# Nanobody variants against a Bacillales HTH luxR-type domain-containing protein

The target is an HTH luxR-type domain-containing protein from Bacillales.

Target sequence: MYLKENDFTHKPLLTKREREVFELLVQDKTTKEIAQELFISEKTVRNHISNAMQKLGVKGRSQAVVELLRMGELKL

Starting nanobody, numbered sequentially: EVQLVESGGGVVQPGGSLRLSCAASGFTFDDFPMSWVRQAPGKGPEWVSAINDDSAYIYYADSVKGRFTISRDNSKNTLYLQMNSLRPEDTALYYCAKDVDRKDLDIKPISSQGTLVTVSS

Here is the predicted structure of the unmutated complex.
Amino acid sequence: MYLKENDFTHKPLLTKREREVFELLVQDKTTKEIAQELFISEKTVRNHISNAMQKLGVKGRSQAVVELLRMGELKL
Amino acid sequence: EVQLVESGGGVVQPGGSLRLSCAASGFTFDDFPMSWVRQAPGKGPEWVSAINDDSAYIYYADSVKGRFTISRDNSKNTLYLQMNSLRPEDTALYYCAKDVDRKDLDIKPISSQGTLVTVSS
């Protein structure tokens, strides 16, 4: 009935929170704006970005956005 | 799996106090804002209070400002609501909720039970 969100064979690359952060980054939101919108600290926003970048093996958030768009994990 | 277990409700007289607790598990508690939602008999849910992940920003509904205090202890994965100067209008089933909806405050309770607060003379 419910989707298996934690299925080990189809586990999403990004956590829900990481996806929300990157969806706002593609809208050209600053870290402060994202923190305000999600009601979390800027430190937590940066941690989500860093964790996503580590998963992708990239060193910049712009490169992370490009890779996520190419992989279909993020849409404009 | 996300689990939220509310406790601390009961029956009190007007002017009394109660402290609600919400024990959280199944997610990284420190990364999420938390909120309290209440539902009075025959009414829709009402967003009572919210606190961000590090307690730096707090919201209260106008109806509870000055009487209720939200807090969290991230080391214990626990959310609290201190309710003072209780009124009959505060009678409701109280739920905690993980996260805050970006577009509106209509949050479905994840815990099906909540904790009942009854304020009557």

All structures and binding effects here are computed predictions, not measurements.

## The binder loops facing target Phe39 to His48

The first variant combines Phe32Arg with Asp53Phe and is predicted to be deleterious. In the starting nanobody, Phe32 rests against target Arg17, while Asp53 hydrogen-bonds to target Ser41 and Thr44. The variant has no reliable pose, perhaps because it brings two arginines together and removes a hydrogen-bond acceptor.

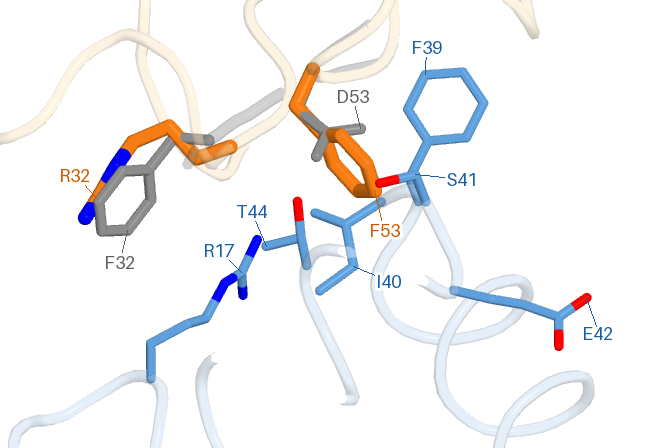
Asp53Phe and Phe32Arg laid onto the starting pose near target Arg17, Ser41 and Thr44, with old side chains gray, new ones orange and target residues blue. These views use one predicted model apiece and draw its polar contacts as dashes; the description keeps to bonds found in a majority of the models.

With Asp31Arg and Tyr57Arg, predicted binding is stronger, and this variant becomes the parent, the design that receives further edits. Position 31 stays on target Thr44 but trades His48 for Asn47. Arg57 keeps tyrosine's contact with target Phe39 and adds a hydrogen bond to the target's Ala35 backbone, a natural job for a long donor. Either edit could explain the gain.

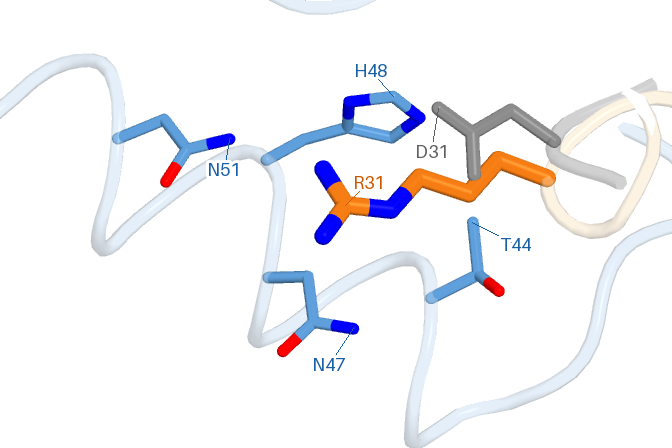
Asp31Arg beside target Thr44, Asn47 and His48.

Pro33Ile with Ile51Val weakens predicted binding. Proline touches target Phe39 and Ile40, whereas isoleucine keeps only Phe39. Position 51 just grazes Phe39 either way. Binder Arg31 and Ala50 also lose their contacts with target Thr44 and Phe39, respectively, suggesting that the loops sit differently.

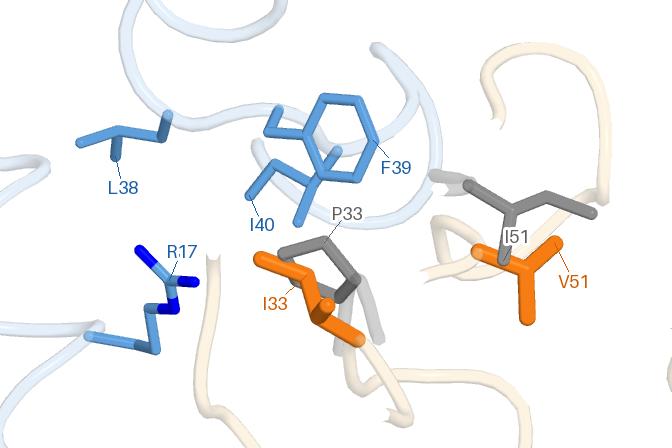
Pro33Ile and Ile51Val near target Phe39 and Ile40.

When Asp54His accompanies Arg57Ser, the modelled interface deteriorates. Asp54 lies against target Ser41, but histidine only brushes Ser41 and Thr44. The short Ser57 still meets target Phe39 but loses the bond to Ala35, so both sites give something up.

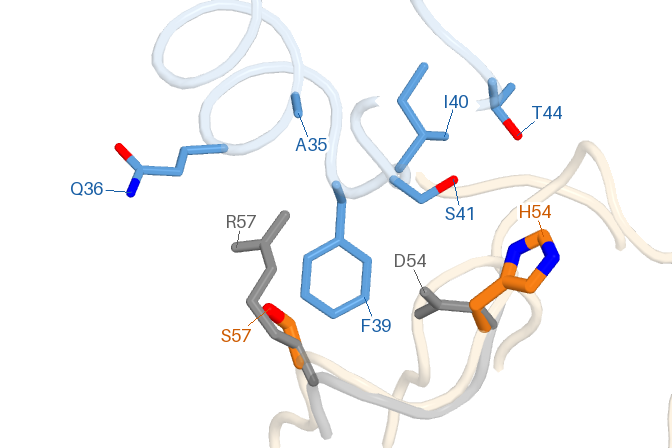
Arg57Ser and Asp54His with target Ala35, Phe39 and Ser41.

Arg57His plus Asp99Ile is predicted to be deleterious. His57 retains target Phe39 without the backbone bond. Ile99 also touches Phe39, but the salt bridge from Asp99 to target Arg17 is gone. The extra hydrophobic contact apparently cannot repay the polar losses.

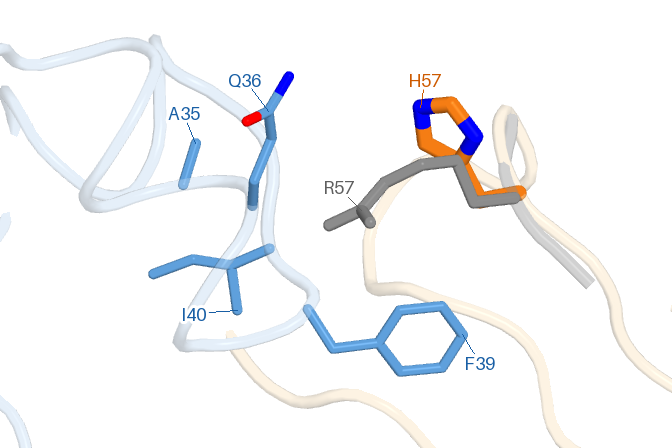
Arg57His beside target Ala35, Gln36 and Phe39.

Pro33Tyr and Arg57Glu make predicted binding much weaker, leaving no dependable placement. Tyrosine may be too large for proline's spot against target Phe39 and Ile40, and glutamate cannot donate a hydrogen bond to the target backbone.

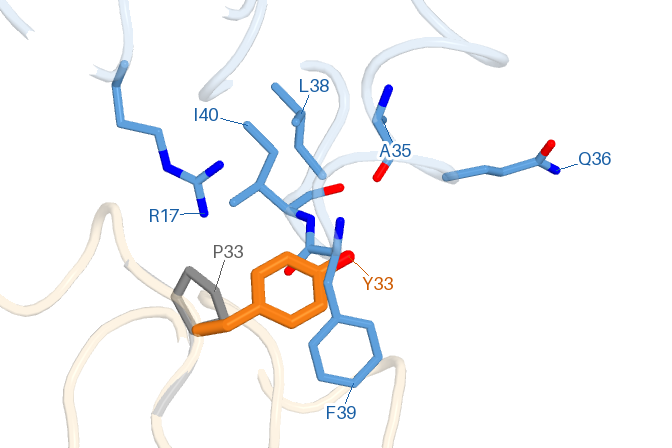
Pro33Tyr laid onto the parent's pose near target Phe39 and Ile40.

Pairing Pro33Gly with Asp101Ile is predicted to be strongly deleterious. Glycine removes the ring that meets target Phe39 and Ile40 and may loosen the loop, while Asp101 has only a glancing contact with target Glu37 to lose. That points toward position 33, but the variant offers no trustworthy structure to check.

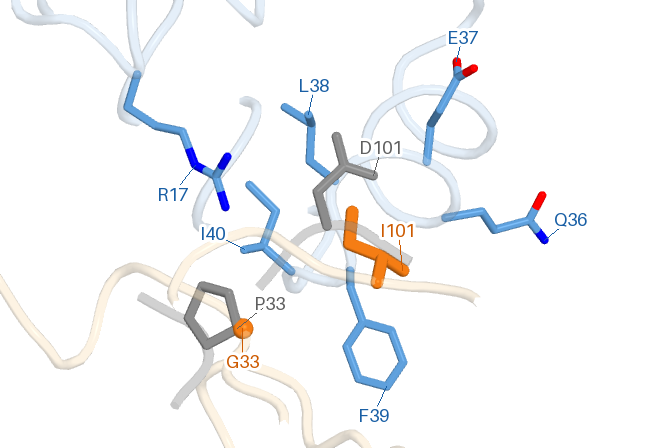
Pro33Gly and Asp101Ile with target Glu37, Phe39 and Ile40.

Arg31Tyr with Arg57Asn is predicted to be neutral, so the parent stays. Tyr31 keeps target Thr44 and Asn47 and adds His48, while Asn57 keeps target Phe39 but drops the Ala35 bond. A gain may be cancelling a loss, or neither may matter much.

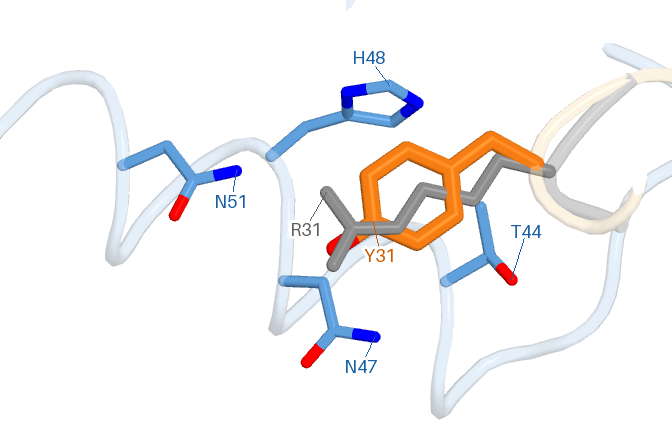
Arg31Tyr beside target Thr44, Asn47 and His48.

With Phe32Glu and Asp53Tyr, the modelled interface deteriorates sharply and no convincing pose emerges. Glutamate could in principle pair with target Arg17, but any such benefit seems outweighed, plausibly by putting a bulky ring where Asp53 bonds to target Ser41 and Thr44.

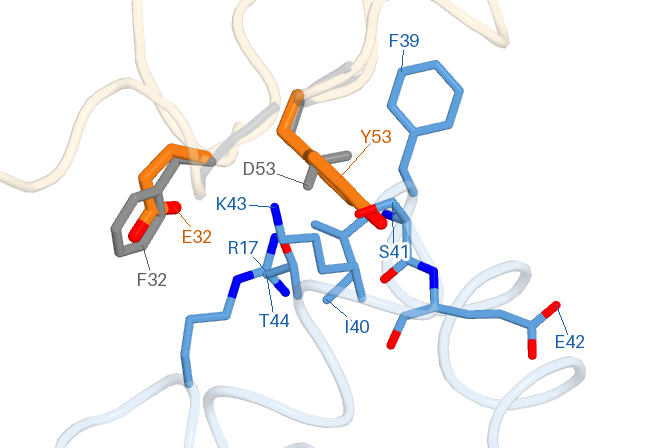
Asp53Tyr and Phe32Glu laid onto the parent's pose near target Arg17, Ser41 and Thr44.

Asp54Thr plus Arg57Leu gives much weaker predicted binding and an uncertain placement. Leucine cannot make the bond to target Ala35, and branched threonine may fit poorly beside target Ser41. Serine, histidine and asparagine at 57 also lose that bond yet keep a pose, so its loss alone is an unlikely explanation.

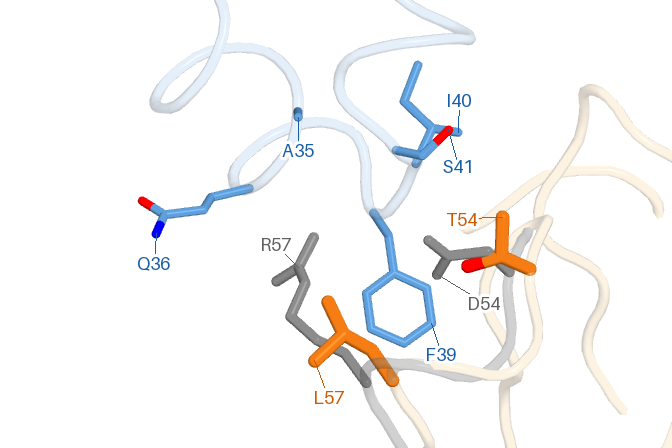
Arg57Leu and Asp54Thr with target Ala35, Phe39 and Ser41.

## The flanks at target Arg17, Leu38 and His48

Phe32Met with Asp101Tyr is predicted to be beneficial, and both edits carry forward. Met32 has no persistent contact here, whereas phenylalanine touches target Arg17. Tyr101 replaces a marginal approach to target Glu37 with packing on Leu38 and Phe39. Covering these hydrophobic residues, and removing an acid near another acid, is the likelier source of the gain, though no variant isolates it.

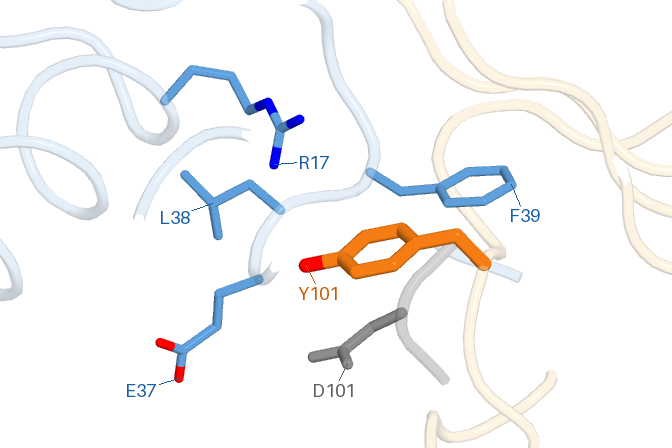
Asp101Tyr near target Glu37, Leu38 and Phe39, with the old binder laid onto the new pose.

After Asp30Ser and Arg31Met, the modelled interface improves, making this the parent. Position 30 only skims target Thr44 before and after. Met31 adds target His48 to Thr44 and Asn47, and binder Met32 now settles against target Arg17. A flexible, uncharged chain may suit this helical face.

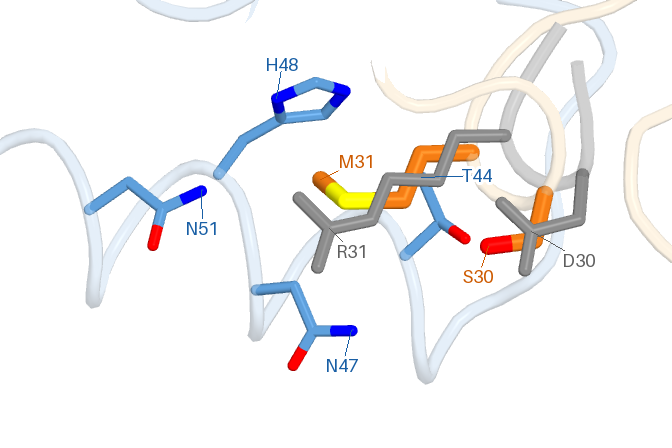
Arg31Met and Asp30Ser beside target Thr44, Asn47 and His48.

## Around target Phe39, Ser41 and Arg17

Asp53Ser with Arg57Met is predicted to be strongly deleterious. In this parent, Arg57 bonds to the backbones of target Ala35 and Gln36, which methionine cannot do. Serine is probably too short to reproduce Asp53's bonds to target Ser41 and Thr44. The variant cannot be placed with confidence.

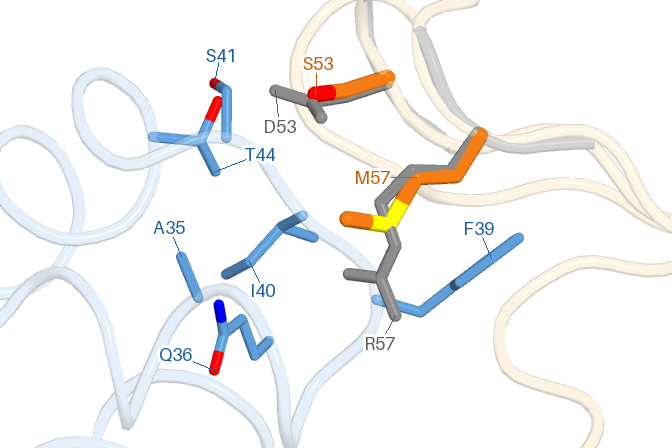
Arg57Met and Asp53Ser laid onto the parent's pose near target Ala35, Gln36, Ser41 and Thr44.

For Asn52Phe and Arg57Trp, predicted binding is far weaker, with no settled pose. Both original residues touch target Phe39. Aromatic partners might seem attractive there, but these large rings may crowd it, and arginine's backbone bonds are probably lost too.

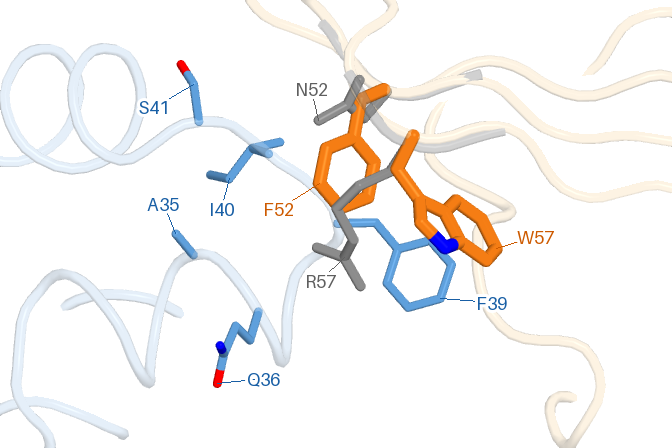
Asn52Phe and Arg57Trp around target Ala35, Gln36 and Phe39.

Met32Phe plus Asp106Asn leaves predicted binding about the same, and the parent is kept. The restored phenylalanine only brushes target Arg17 and His48, and position 106 has no lasting target contact in either form. This supports the inference that Tyr101, more than Met32, accounts for their joint gain.

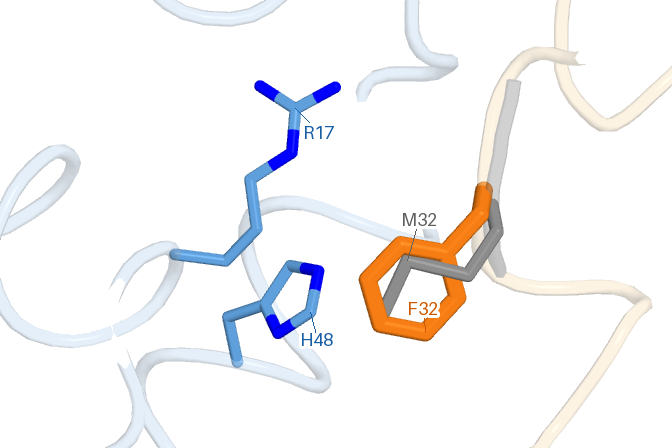
Met32Phe near target Arg17 and His48.

Asn52Leu together with Asp53Glu makes the modelled interface much worse, leaving no credible pose. Glutamate keeps the charge but is longer, so it may overshoot target Ser41 and Thr44. Leucine could equally disturb the fit at target Phe39.

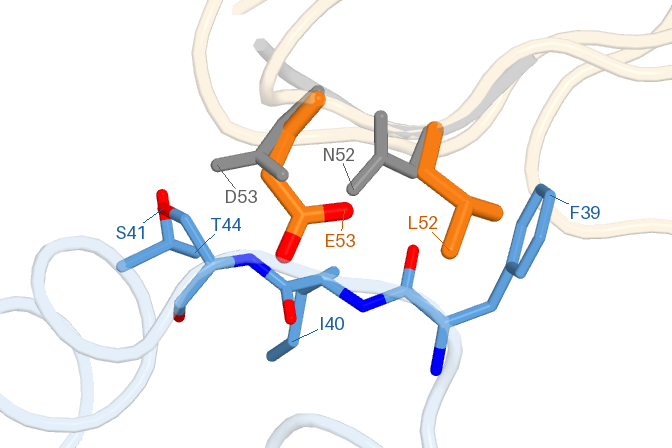
Asp53Glu and Asn52Leu laid onto the parent's pose near target Phe39, Ser41 and Thr44.

Combining Asn52Phe with Tyr101Ile greatly weakens predicted binding. The complex is too uncertain to inspect, but Phe52 may crowd target Phe39, while isoleucine may lack tyrosine's reach across target Leu38 and Phe39.

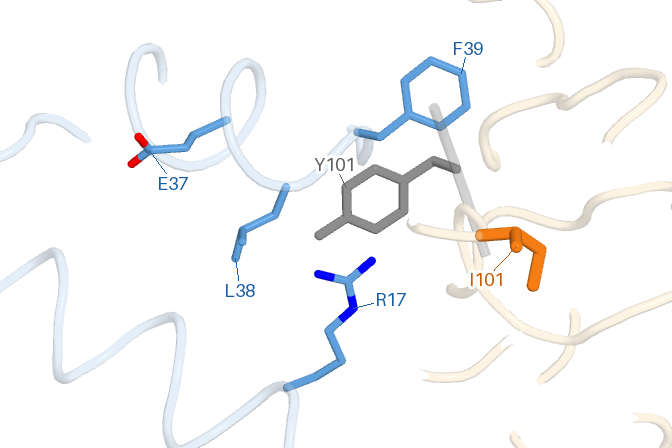
Tyr101Ile laid onto the parent's pose near target Leu38 and Phe39.

Met32Thr with Ala50Trp is predicted to be highly deleterious, and no reliable arrangement is found. Ala50 already reaches target Phe39 with just a methyl group, so tryptophan probably has no room. The shorter Thr32 may also lose target Arg17.

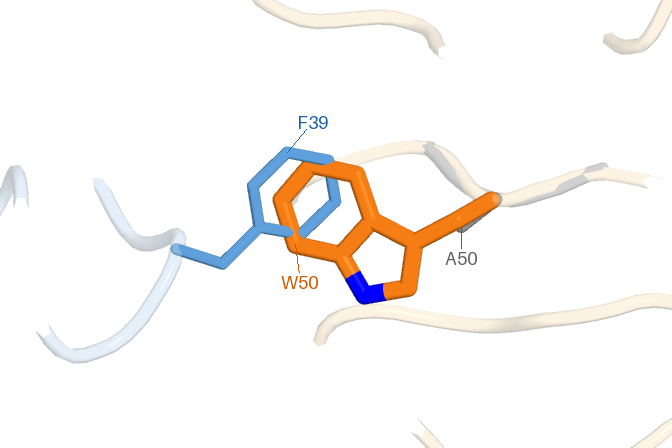
Ala50Trp laid onto the parent's pose beside target Phe39.

## The whole interface

The best design carries Asp30Ser, Asp31Met, Phe32Met, Tyr57Arg and Asp101Tyr. Its predicted binding is much stronger than that of the starting nanobody, and its interface is modelled with moderate confidence.

Final sequence: EVQLVESGGGVVQPGGSLRLSCAASGFTFSMMPMSWVRQAPGKGPEWVSAINDDSARIYYADSVKGRFTISRDNSKNTLYLQMNSLRPEDTALYYCAKDVYRKDLDIKPISSQGTLVTVSS

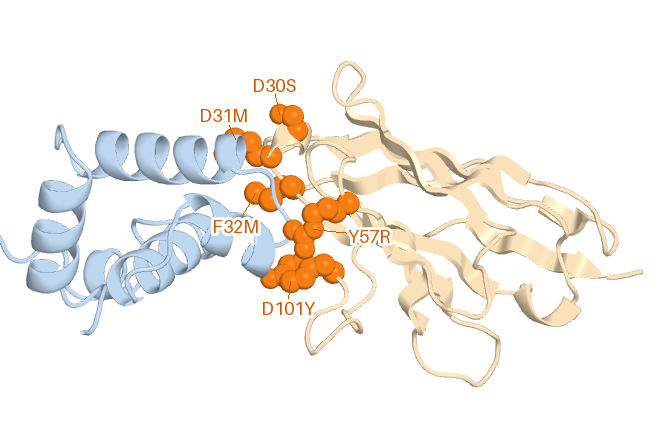
The final complex, with the target pale blue, the binder pale orange and side chains that differ from the start as orange spheres.

The predictions favor a binder that surrounds target Phe39, with compact Pro33, Ala50 and Asn52 alongside Arg57, Tyr59 and an aromatic Tyr101 that also covers target Leu38. They favor polar anchors around that patch: a short acid at 53 for target Ser41 and Thr44, a long donor at 57 for the target's Ala35 and Gln36 backbones, and an acid at 99 for target Arg17. At 31, a sizeable uncharged chain suits target Thr44, Asn47 and His48, while 32 appears to accept methionine or phenylalanine.

They disfavor replacing Pro33 or Asp53, adding bulk at 50 or 52, and giving up the Asp99 salt bridge. Because every variant pairs two edits, these single-position preferences remain inferences.